# Interface mutations in an antibody Fv designed against ComFB

The target is the late competence development protein ComFB from Thermotogota, or possibly one domain of it. The site is a mostly helical surface with an adjoining loop, where aliphatic side chains lie among charged ones.

Target sequence: MNKGDSPFLFENIMELVVDEVIEDLLKVPTLQVCRCDRCYIDIKALALNRLPPKYVVTERGEIFAKLGTFRNQVRVDVLKAVIEAIEIVRQRPSHSALSPVFKKE

Starting Fv: VH: EVQLVESGGGLVQPGGSLRLSCAASGLTLSNDFMSWVRQAPGKGLEWVSVFLIPSFINNADSVKGRFTISRDNSKNTLYLQMNSLRAEDTAVYYCARDPLDDDSGVWGQGTTVTVSS VL: DIQMTQSPSSLSASVGDRVTITCRASQSSLSYLNWYQQKPGKAPKLLIYAASSLQSGVPSRFSGSGSGTDFTLTISSLQPEDFAIYYCQEWDFSRLISTFGPGTKVDIK

Co-folded model of the target and the binder:
């Protein structure tokens, strides 16, 4: 489904909630995990694999209303899954090098 | 059955140190978010410290720089190292499992710390 | 720090009354609110987590509601065992801090 002018969206709104939680947690400066694009996607994939998908078909203007209700229902489950994913990625990043900020002394 | 048992409380002089322990049974601490909460005599509840994951811990401003939370997974035990103790640290200290899990918050029965000269 | 308020600070009620306790929390993107009951000499007991989720083993007369900054604990029909102090707790995971409200004492009238 990639018709950009369609009035309907097909979305897994769990992905949207997971993105919001990752972005908010990565604002915490003392959280020592790599923030590159690859690590972000790894965190997202690990978190989503621990969560049930929520596929919806909706009109473009209605996606945020559906998201608001759904977000409140799953907030705890998503937070837990993302925090656990962050720890996994912190210990075992997929890229071959770590910045000096993430090296242990 | 899930249980948390605190220990290590006692009487200590101002400026002294204590280490509190929270031994867990019926759960694995490495999979849980854990807190220390205290209650001074006749007062309300005060959050002290949290351990979410090794890279994500924090302390309340009132104890920052003096208290250190840690976890020993091999002993399934959470610790609170308390240094430079003051009279206002006198309280019952509770170990609590954060209720973010679906099988919900568990509190220990508390251990009493008294700081007086 | 998050500063939380609870209202009322105390109340007197009869068995069978409907009791409402309110809590005002900070506004945070990753805020999370719990309610606890504490009886003299006992550890606090979790009643409600995530603002409205009833903890297992807690009677259905307890309910939680609210979002944003305003939250409510309701006891639909007060029972003799419900006379206690009630605390709300906020977690702000964007700052990794927690705060308890000052408590609400529910006494026998």
């Amino acid at each position: 489904m990639n018709k950009g002018d369609s009035p309907f969206l097909f979305e897994n709104i769990m992905e949207l909630v997971v993105d919001e939680v990752i972005e908010d947690l990565l604002k915490v400066p003392t959280l020592q995990v790599c923030r590159c694009d690859r690590c972000y996607i790894d965190i997202k994939a690990l978190a989503l694999n621990r969560l049930p998908p929520k596929y919806v078909v909706t009109e473009r203007g209605e996606i945020f209303a559906k998201l608001g209700t759904f977000r409140n229902q799953v907030r705890v489950d998503v937070l837990k899954a993302v925090i656990e994913a962050i720890e996994i990625v912190r210990q075992r990043p997929s890229h071959s090098a770590l910045s000096p900020v993430f090296k242990k002394e | 059955e899930v249980q948390l048992v605190e220990s290590g409380g006692g009487l200590v002089q101002p400026g002294g140190s204590l280490r509190l322990s929270c031994a867990a049974s019926g759960l694995t601490l490495s999979n849980d978010f854990m807190s220390w909460v205290r209650q001074a005599p006749g007062k309300g509840l005060e959050w002290v410290s949290v351990f979410l994951i090794p890279s994500f811990i924090n302390n309340a401003d009132s104890v920052k720089g003096r208290f250190t939370i840690s976890r020993d997974n091999s002993k399934n035990t959470l610790y609170l190292q308390m240094n430079s103790l003051r009279a206002e640290d006198t309280a019952v200290y509770y170990c609590a499992r954060d209720p973010l899990d679906d099988d919900s918050g568990v509190w220990g029965q508390g251990t009493t710390v008294t700081v007086s000269s | 720090d998050i500063q939380m308020t609870q209202s009322p600070s105390s109340l007197s009620a009869s068995v069978g009354d409907r009791v409402t306790i309110t809590c005002r929390a900070s506004q945070s993107s990753l805020s999370y609110l719990n309610w606890y009951q504490q009886k003299p000499g006992k550890a606090p007991k979790l009643l409600i987590y995530a603002a409205s989720s009833l903890q297992s083993g807690v009677p259905s007369r307890f309910s939680g509601s609210g979002s944003g900054t305003d939250f409510t604990l309701t006891i639909s029909s007060l029972q003799p065992e419900d006379f206690a102090i009630y605390y709300c707790q906020e977690w702000d995971f964007s700052r990794l801090i927690s705060t308890f409200g000052p408590g609400t004492k529910v006494d026998i009238k």

All structures and binding changes here are computed predictions, with no laboratory measurement behind them. Numbering is sequential along each chain. Binder residues are marked VH or VL, and unmarked residues belong to the target. Each variant is made from and compared with the reference, the best design so far.

## The VH loops and the surface around Ile83

Variant 1, with leucine in place of VH Ile53 and serine in place of VL Tyr32, is predicted to bind more weakly. In the reference, the isoleucine lies against Ile83 and Glu87, and the tyrosine covers Val76. The variant cannot be placed reliably, so its contacts are unknown.

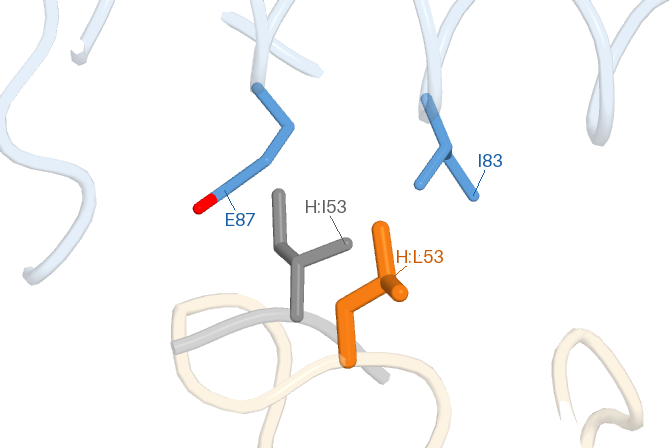
Leucine (orange) in place of VH Ile53 (gray), with target Ile83 and Glu87 in blue. Only one of the repeated predictions is pictured each time, with dashes for its possible hydrogen bonds; the text follows the consensus of the predictions, so the two can differ.

Variant 2 pairs glutamine in place of VH Leu52 with serine in place of VL Tyr32, and is predicted to bind far more weakly. Its placement is uncertain, but both mutations put polar groups where the reference touches hydrocarbon, at Ile83 and Val76.

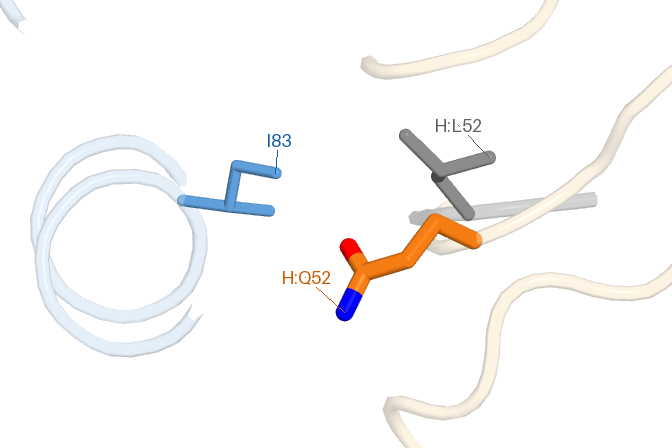
Glutamine in place of VH Leu52, beside Ile83.

With alanine in place of VH Phe56 and isoleucine in place of VL Leu30, variant 3 is predicted to bind more weakly. The original ring rests on Leu25, Val28 and Leu31, and the leucine on Asp24 and Leu25. No dependable arrangement emerges, though alanine probably leaves the ring's patch uncovered.

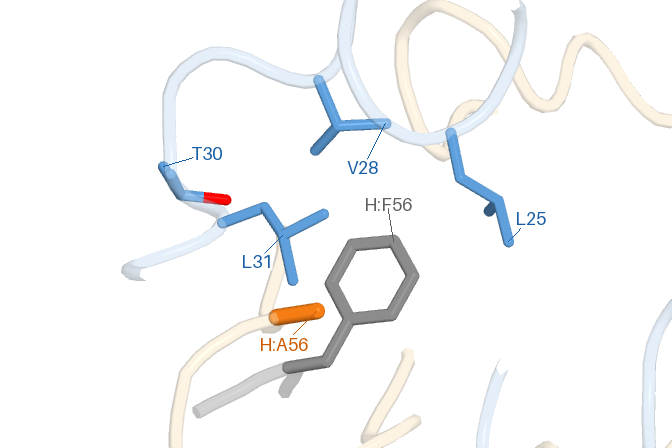
Alanine in place of VH Phe56, with Leu25, Val28, Thr30 and Leu31.

Weaker binding is predicted for variant 4, which has serine in place of VH Phe33 and tryptophan in place of VH Ser55. It gives up a ring against Lys80 and Ile83, and a small residue hydrogen-bonded to Glu87 and Arg90. The new geometry is unresolved, and either mutation could be responsible.

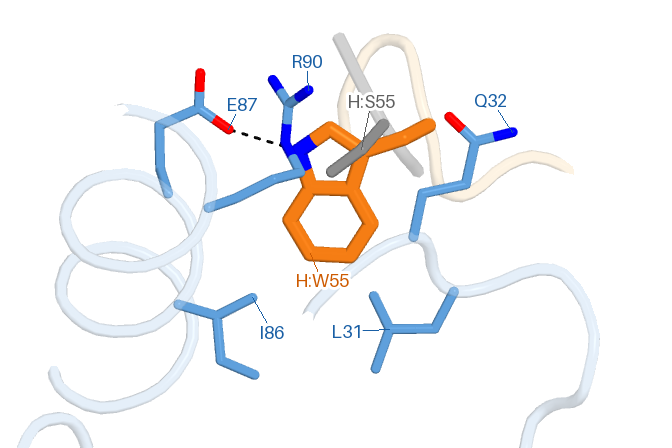
Tryptophan in place of VH Ser55, near Gln32, Glu87 and Arg90.

Variant 5, with valine in place of VH Ile53, is predicted to bind more tightly and becomes the reference. Valine keeps the contacts with Ile83 and Glu87. VH Ser55 adds a backbone hydrogen bond with Glu87, VH Phe56 trades Val28 for Ile86, and VH Asp101 meets Val76. The shorter, still β-branched side chain may let CDR-H2 settle better.

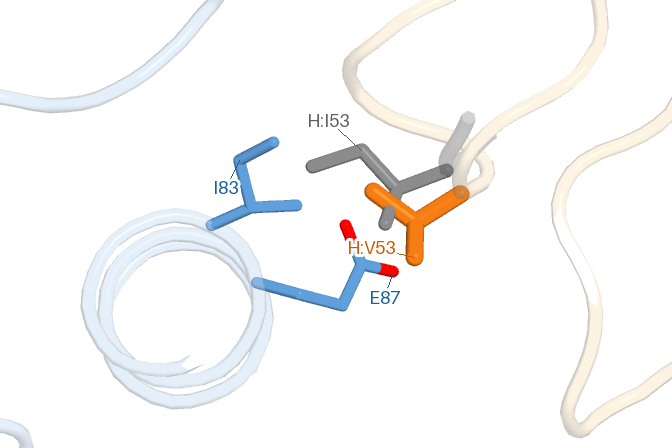
Valine in place of VH Ile53, with Ile83 and Glu87.

## The VL loops and CDR-H2

Variant 6 carries serine in place of VL Tyr32 and leucine in place of VL Arg95, and is predicted to bind more weakly. The arginine only grazes Val28, so removing the ring from Val76 seems the likelier cause, although the variant's position is unreliable.

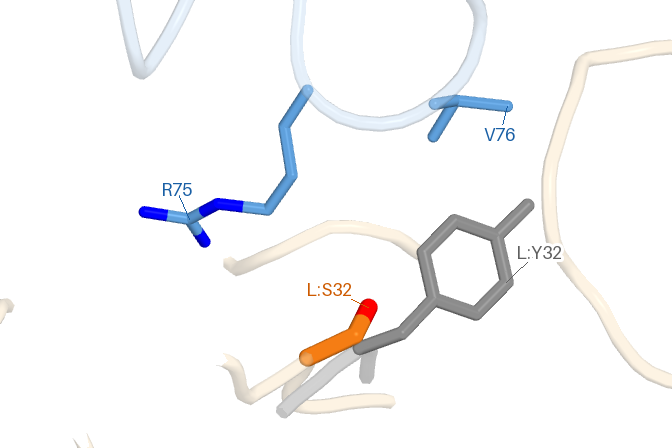
Serine in place of VL Tyr32, with Arg75 and Val76.

Asparagine in place of VL Asp92, in variant 7, weakens predicted binding. Neither residue touches the target consistently. The hydrogen bond from VL Ser29 to Asp24 disappears, suggesting an indirect effect on CDR-L1.

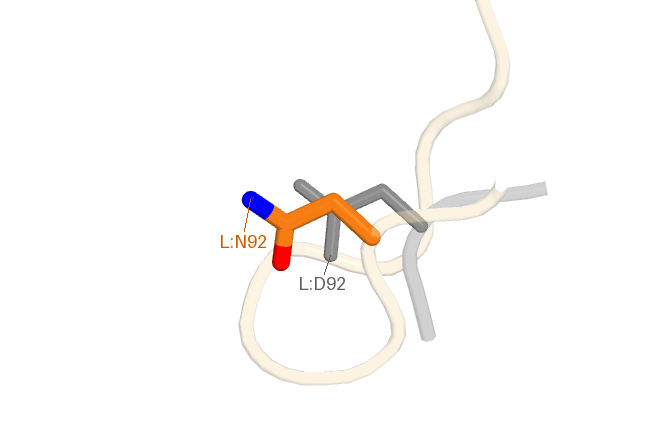
Asparagine in place of VL Asp92, with no target residue near enough to show.

Variant 8, with aspartate in place of VH Pro54 and glutamate in place of VH Phe56, is predicted to bind much more weakly. The proline had leaned on Glu87, and the ring on Leu25, Leu31, Ile83 and Ile86. The new pose is uncertain, but repulsion from Glu87 and burial of a charge are both plausible costs.

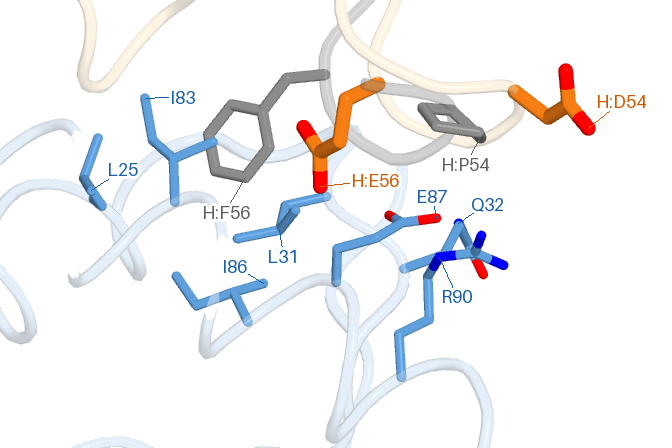
Aspartate in place of VH Pro54 and glutamate in place of VH Phe56, overlaid on the earlier pose, near Leu25, Leu31, Ile83 and Glu87.

Variant 9 has tyrosine in place of VL Ser31 and tryptophan in place of VL Tyr32, and is predicted to bind more weakly. The backbone hydrogen bond with Arg75 and the Val76 contact persist, and the new tyrosine also lies along Arg75. VH Leu52 gains Ile83, but VH Phe33 leaves it and VH Pro54 leaves Glu87. The added bulk may shift VH.

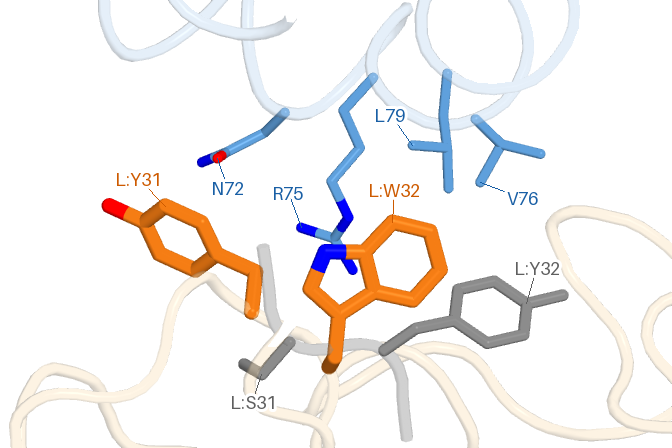
Tyrosine in place of VL Ser31 and tryptophan in place of VL Tyr32, near Arg75, Val76 and Leu79.

With histidine in place of VL Ser29 and glutamine in place of VL Leu30, variant 10 is predicted to bind more weakly. Histidine loses the hydrogen bond to Asp24, while glutamine leaves Asp24 and Leu25 and merely brushes Arg75. VL Ser31 also loses its bond with Arg75. New contacts elsewhere with Lys27, Leu79 and Ile83 apparently do not compensate.

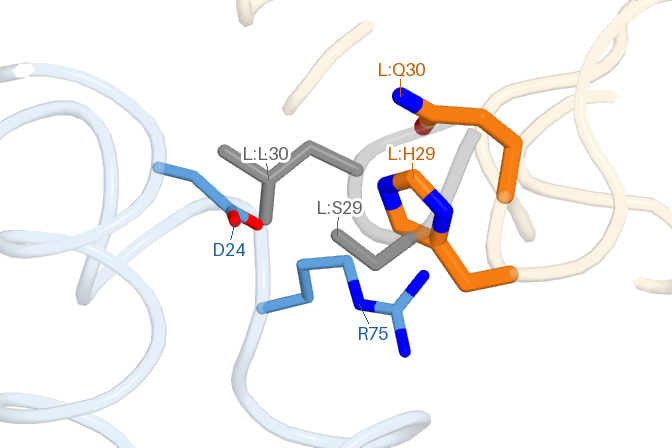
Histidine in place of VL Ser29 and glutamine in place of VL Leu30, near Asp24 and Arg75, with the old binder overlaid on the new pose.

Variant 11, with isoleucine in place of VH Leu52 and phenylalanine in place of VL Tyr32, is predicted to bind far more tightly, and both mutations are carried forward. Isoleucine sits against Ile83, which leucine hardly reached. Phenylalanine extends its contact from Val76 to Arg75 and Leu79, and VH Phe33 also gains Leu79. Better nonpolar fit probably outweighs the packing other VH residues lose at Lys80, Ile83 and Arg90, but the two contributions cannot be separated.

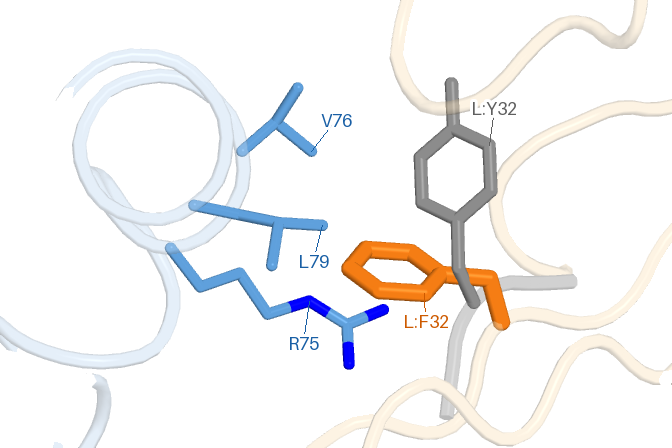
Phenylalanine in place of VL Tyr32, with Arg75, Val76 and Leu79.

## The Leu25–Leu31 patch and the rim of the site

Variant 12, with isoleucine in place of VH Val53 and leucine in place of VH Phe56, is predicted to bind far more weakly. Isoleucine regains Ile83, while leucine gains Val28 but loses Leu25 and Ile86. VH Pro54 parts from Glu87 and VH Ser55 loses its backbone bond there, suggesting a less well seated loop.

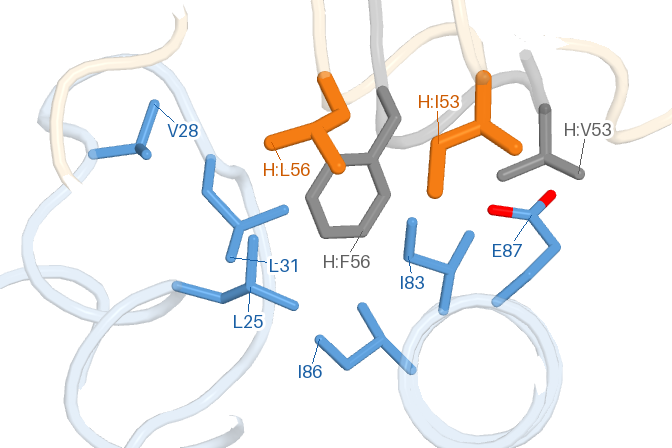
Isoleucine in place of VH Val53 and leucine in place of VH Phe56, near Leu25, Ile83, Ile86 and Glu87.

Leucine in place of VH Phe56 and serine in place of VL Leu96 give variant 13 much weaker predicted binding. The leucine again misses Leu25 and Ile86, the serine scarcely reaches its predecessor's partner Val28, and VH Phe33 leaves Leu79 and Lys80. A new main-chain bond between VH Ser55 and Gln32 seems insufficient to replace this packing.

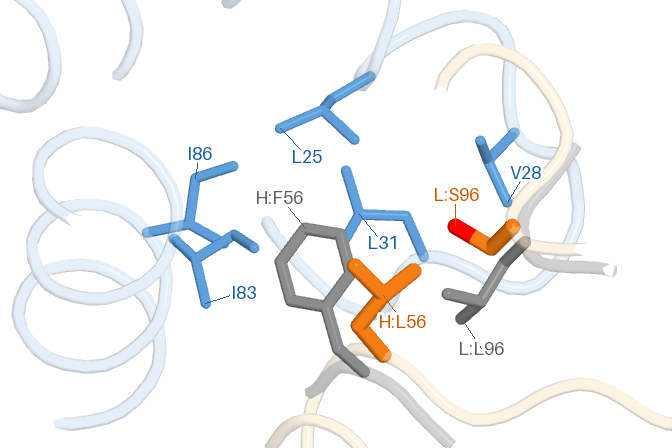
Leucine in place of VH Phe56 and serine in place of VL Leu96, near Leu25, Val28, Leu31 and Ile86.

Variant 14 has serine in place of VH Asp101 and lysine in place of VL Leu30, and is predicted to bind more weakly. Serine exchanges the Val76 contact for a backbone hydrogen bond with Lys80. Lysine forms a salt bridge with Asp24, but leucine's packing against Asp24 and Leu25 is lost, as is the bond from VL Ser29 to Asp24. The new polar links may not repay these losses.

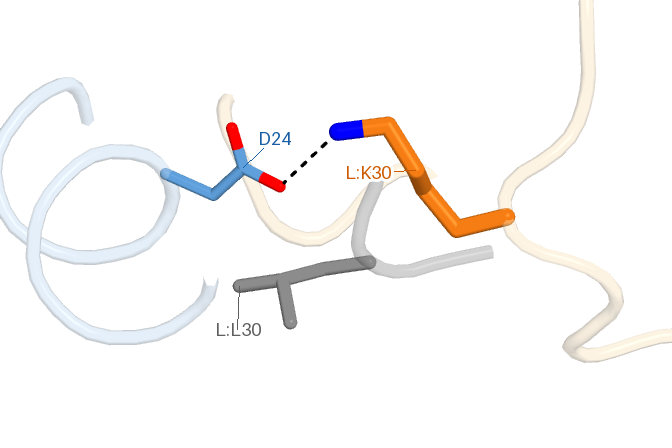
Lysine in place of VL Leu30, beside Asp24, with the old binder overlaid on the new pose.

With histidine in place of VH Ser55 and tyrosine in place of VL Leu96, variant 15 is predicted to bind far more weakly. Tyrosine keeps the Val28 contact, whereas histidine engages Arg90 and gives up serine's hydrogen bonds with Glu87. That loss is a likely cause, though it is not isolated.

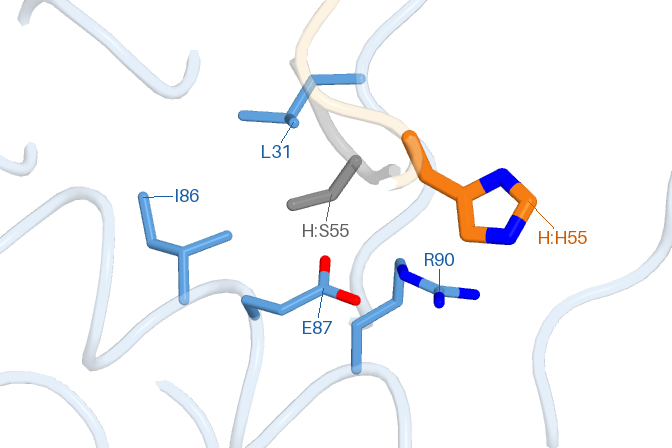
Histidine in place of VH Ser55, with Leu31, Ile86, Glu87 and Arg90.

Variant 16, with aspartate in place of VH Asn31, is predicted to bind about as tightly as the reference and is not retained. The hydrogen bond to Glu84 vanishes, which suggests that it contributes little.

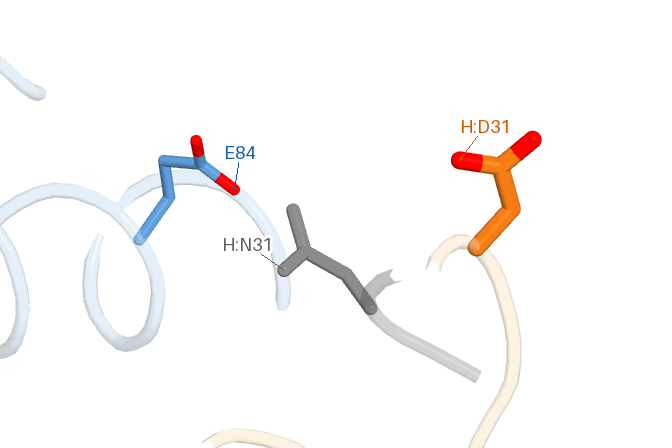
Aspartate in place of VH Asn31, beside Glu84.

Variant 17 carries only leucine in place of VH Phe56 and is predicted to bind far more weakly. Leucine holds Leu31 and Ile83 but not Leu25 or Ile86, and VH Phe33 leaves Lys80. Although VH Ser55 again bonds with Gln32, this mutation alone produces a large loss and could account for variants 12 and 13.

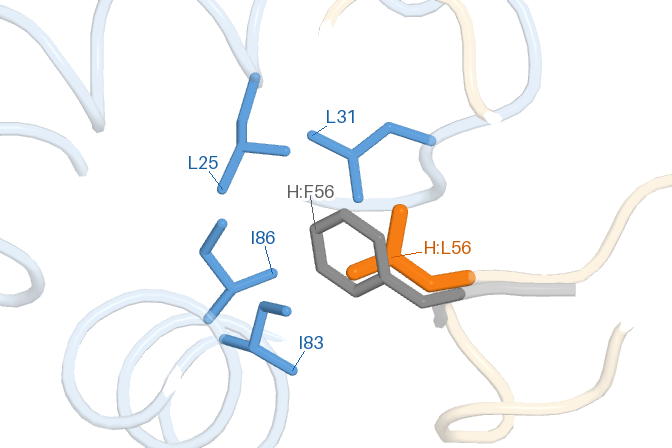
Leucine in place of VH Phe56, with Leu25, Leu31, Ile83 and Ile86.

Variant 18, with valine in place of VH Phe56 and phenylalanine in place of VL Ser29, is predicted to bind more tightly and becomes the reference. Valine touches only Leu31, and VH Ser55 pairs with the Gln32 backbone. The new VL residue gives up the Asp24 hydrogen bond but spreads across Val17, Glu20, Val21, Arg71 and Arg75, adding a backbone bond with Arg75. VL Leu30 leaves Asp24 and Leu25. The newly covered surface may offset the lost VH ring, or valine may suit the loop better than leucine does; neither mutation is tested alone.

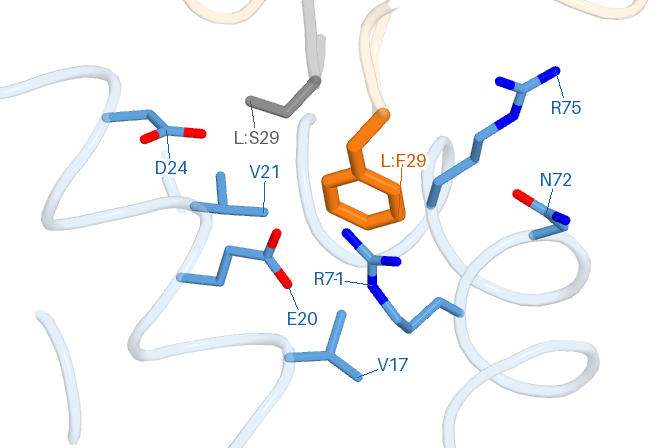
Phenylalanine in place of VL Ser29, near Val17, Glu20, Val21, Arg71 and Arg75.

## The whole interface

Variant 18 is the best design overall and is predicted to bind far more tightly than the starting Fv. Its new residues are VH Ile52, VH Val53, VH Val56, VL Phe29 and VL Phe32.

Final Fv: VH: EVQLVESGGGLVQPGGSLRLSCAASGLTLSNDFMSWVRQAPGKGLEWVSVFIVPSVINNADSVKGRFTISRDNSKNTLYLQMNSLRAEDTAVYYCARDPLDDDSGVWGQGTTVTVSS VL: DIQMTQSPSSLSASVGDRVTITCRASQSFLSFLNWYQQKPGKAPKLLIYAASSLQSGVPSRFSGSGSGTDFTLTISSLQPEDFAIYYCQEWDFSRLISTFGPGTKVDIK

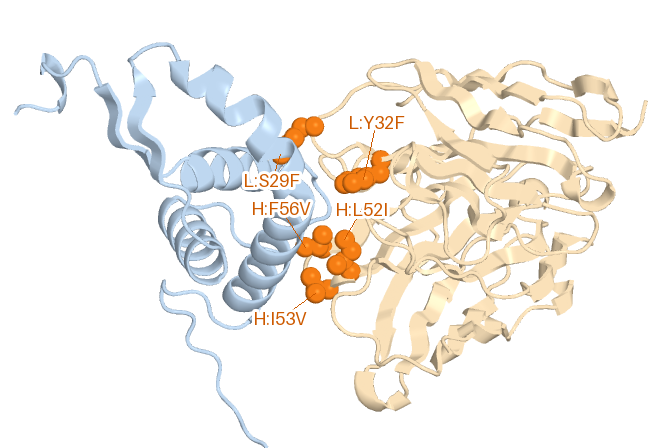
The final complex, with the target pale blue, the binder pale orange and side chains that differ from the start as orange spheres.

The predictions favor nonpolar cover for Val76, Leu79 and Ile83, supplied by phenylalanines at VH 33, VL 32 and VL 93 and compact β-branched residues at VH 52 and VH 53. They also favor a small hydrogen-bonding residue at VH 55 facing Glu87, leucines at VL 30 and VL 96, and aspartate over asparagine at VL 92. A further ring is favored either at VH 56, spanning Leu25 to Ile86, or, better, at VL 29 against Val17 and Val21 with valine at VH 56.

Leucine at VH 56 is the clearest choice to avoid. On the less certain evidence of paired mutations, the predictions also disfavor acidic residues at VH 54 and VH 56, bulk at VH 55, serine or tryptophan at VL 32, and polar side chains in exchange for hydrophobic contacts, even where they add a salt bridge.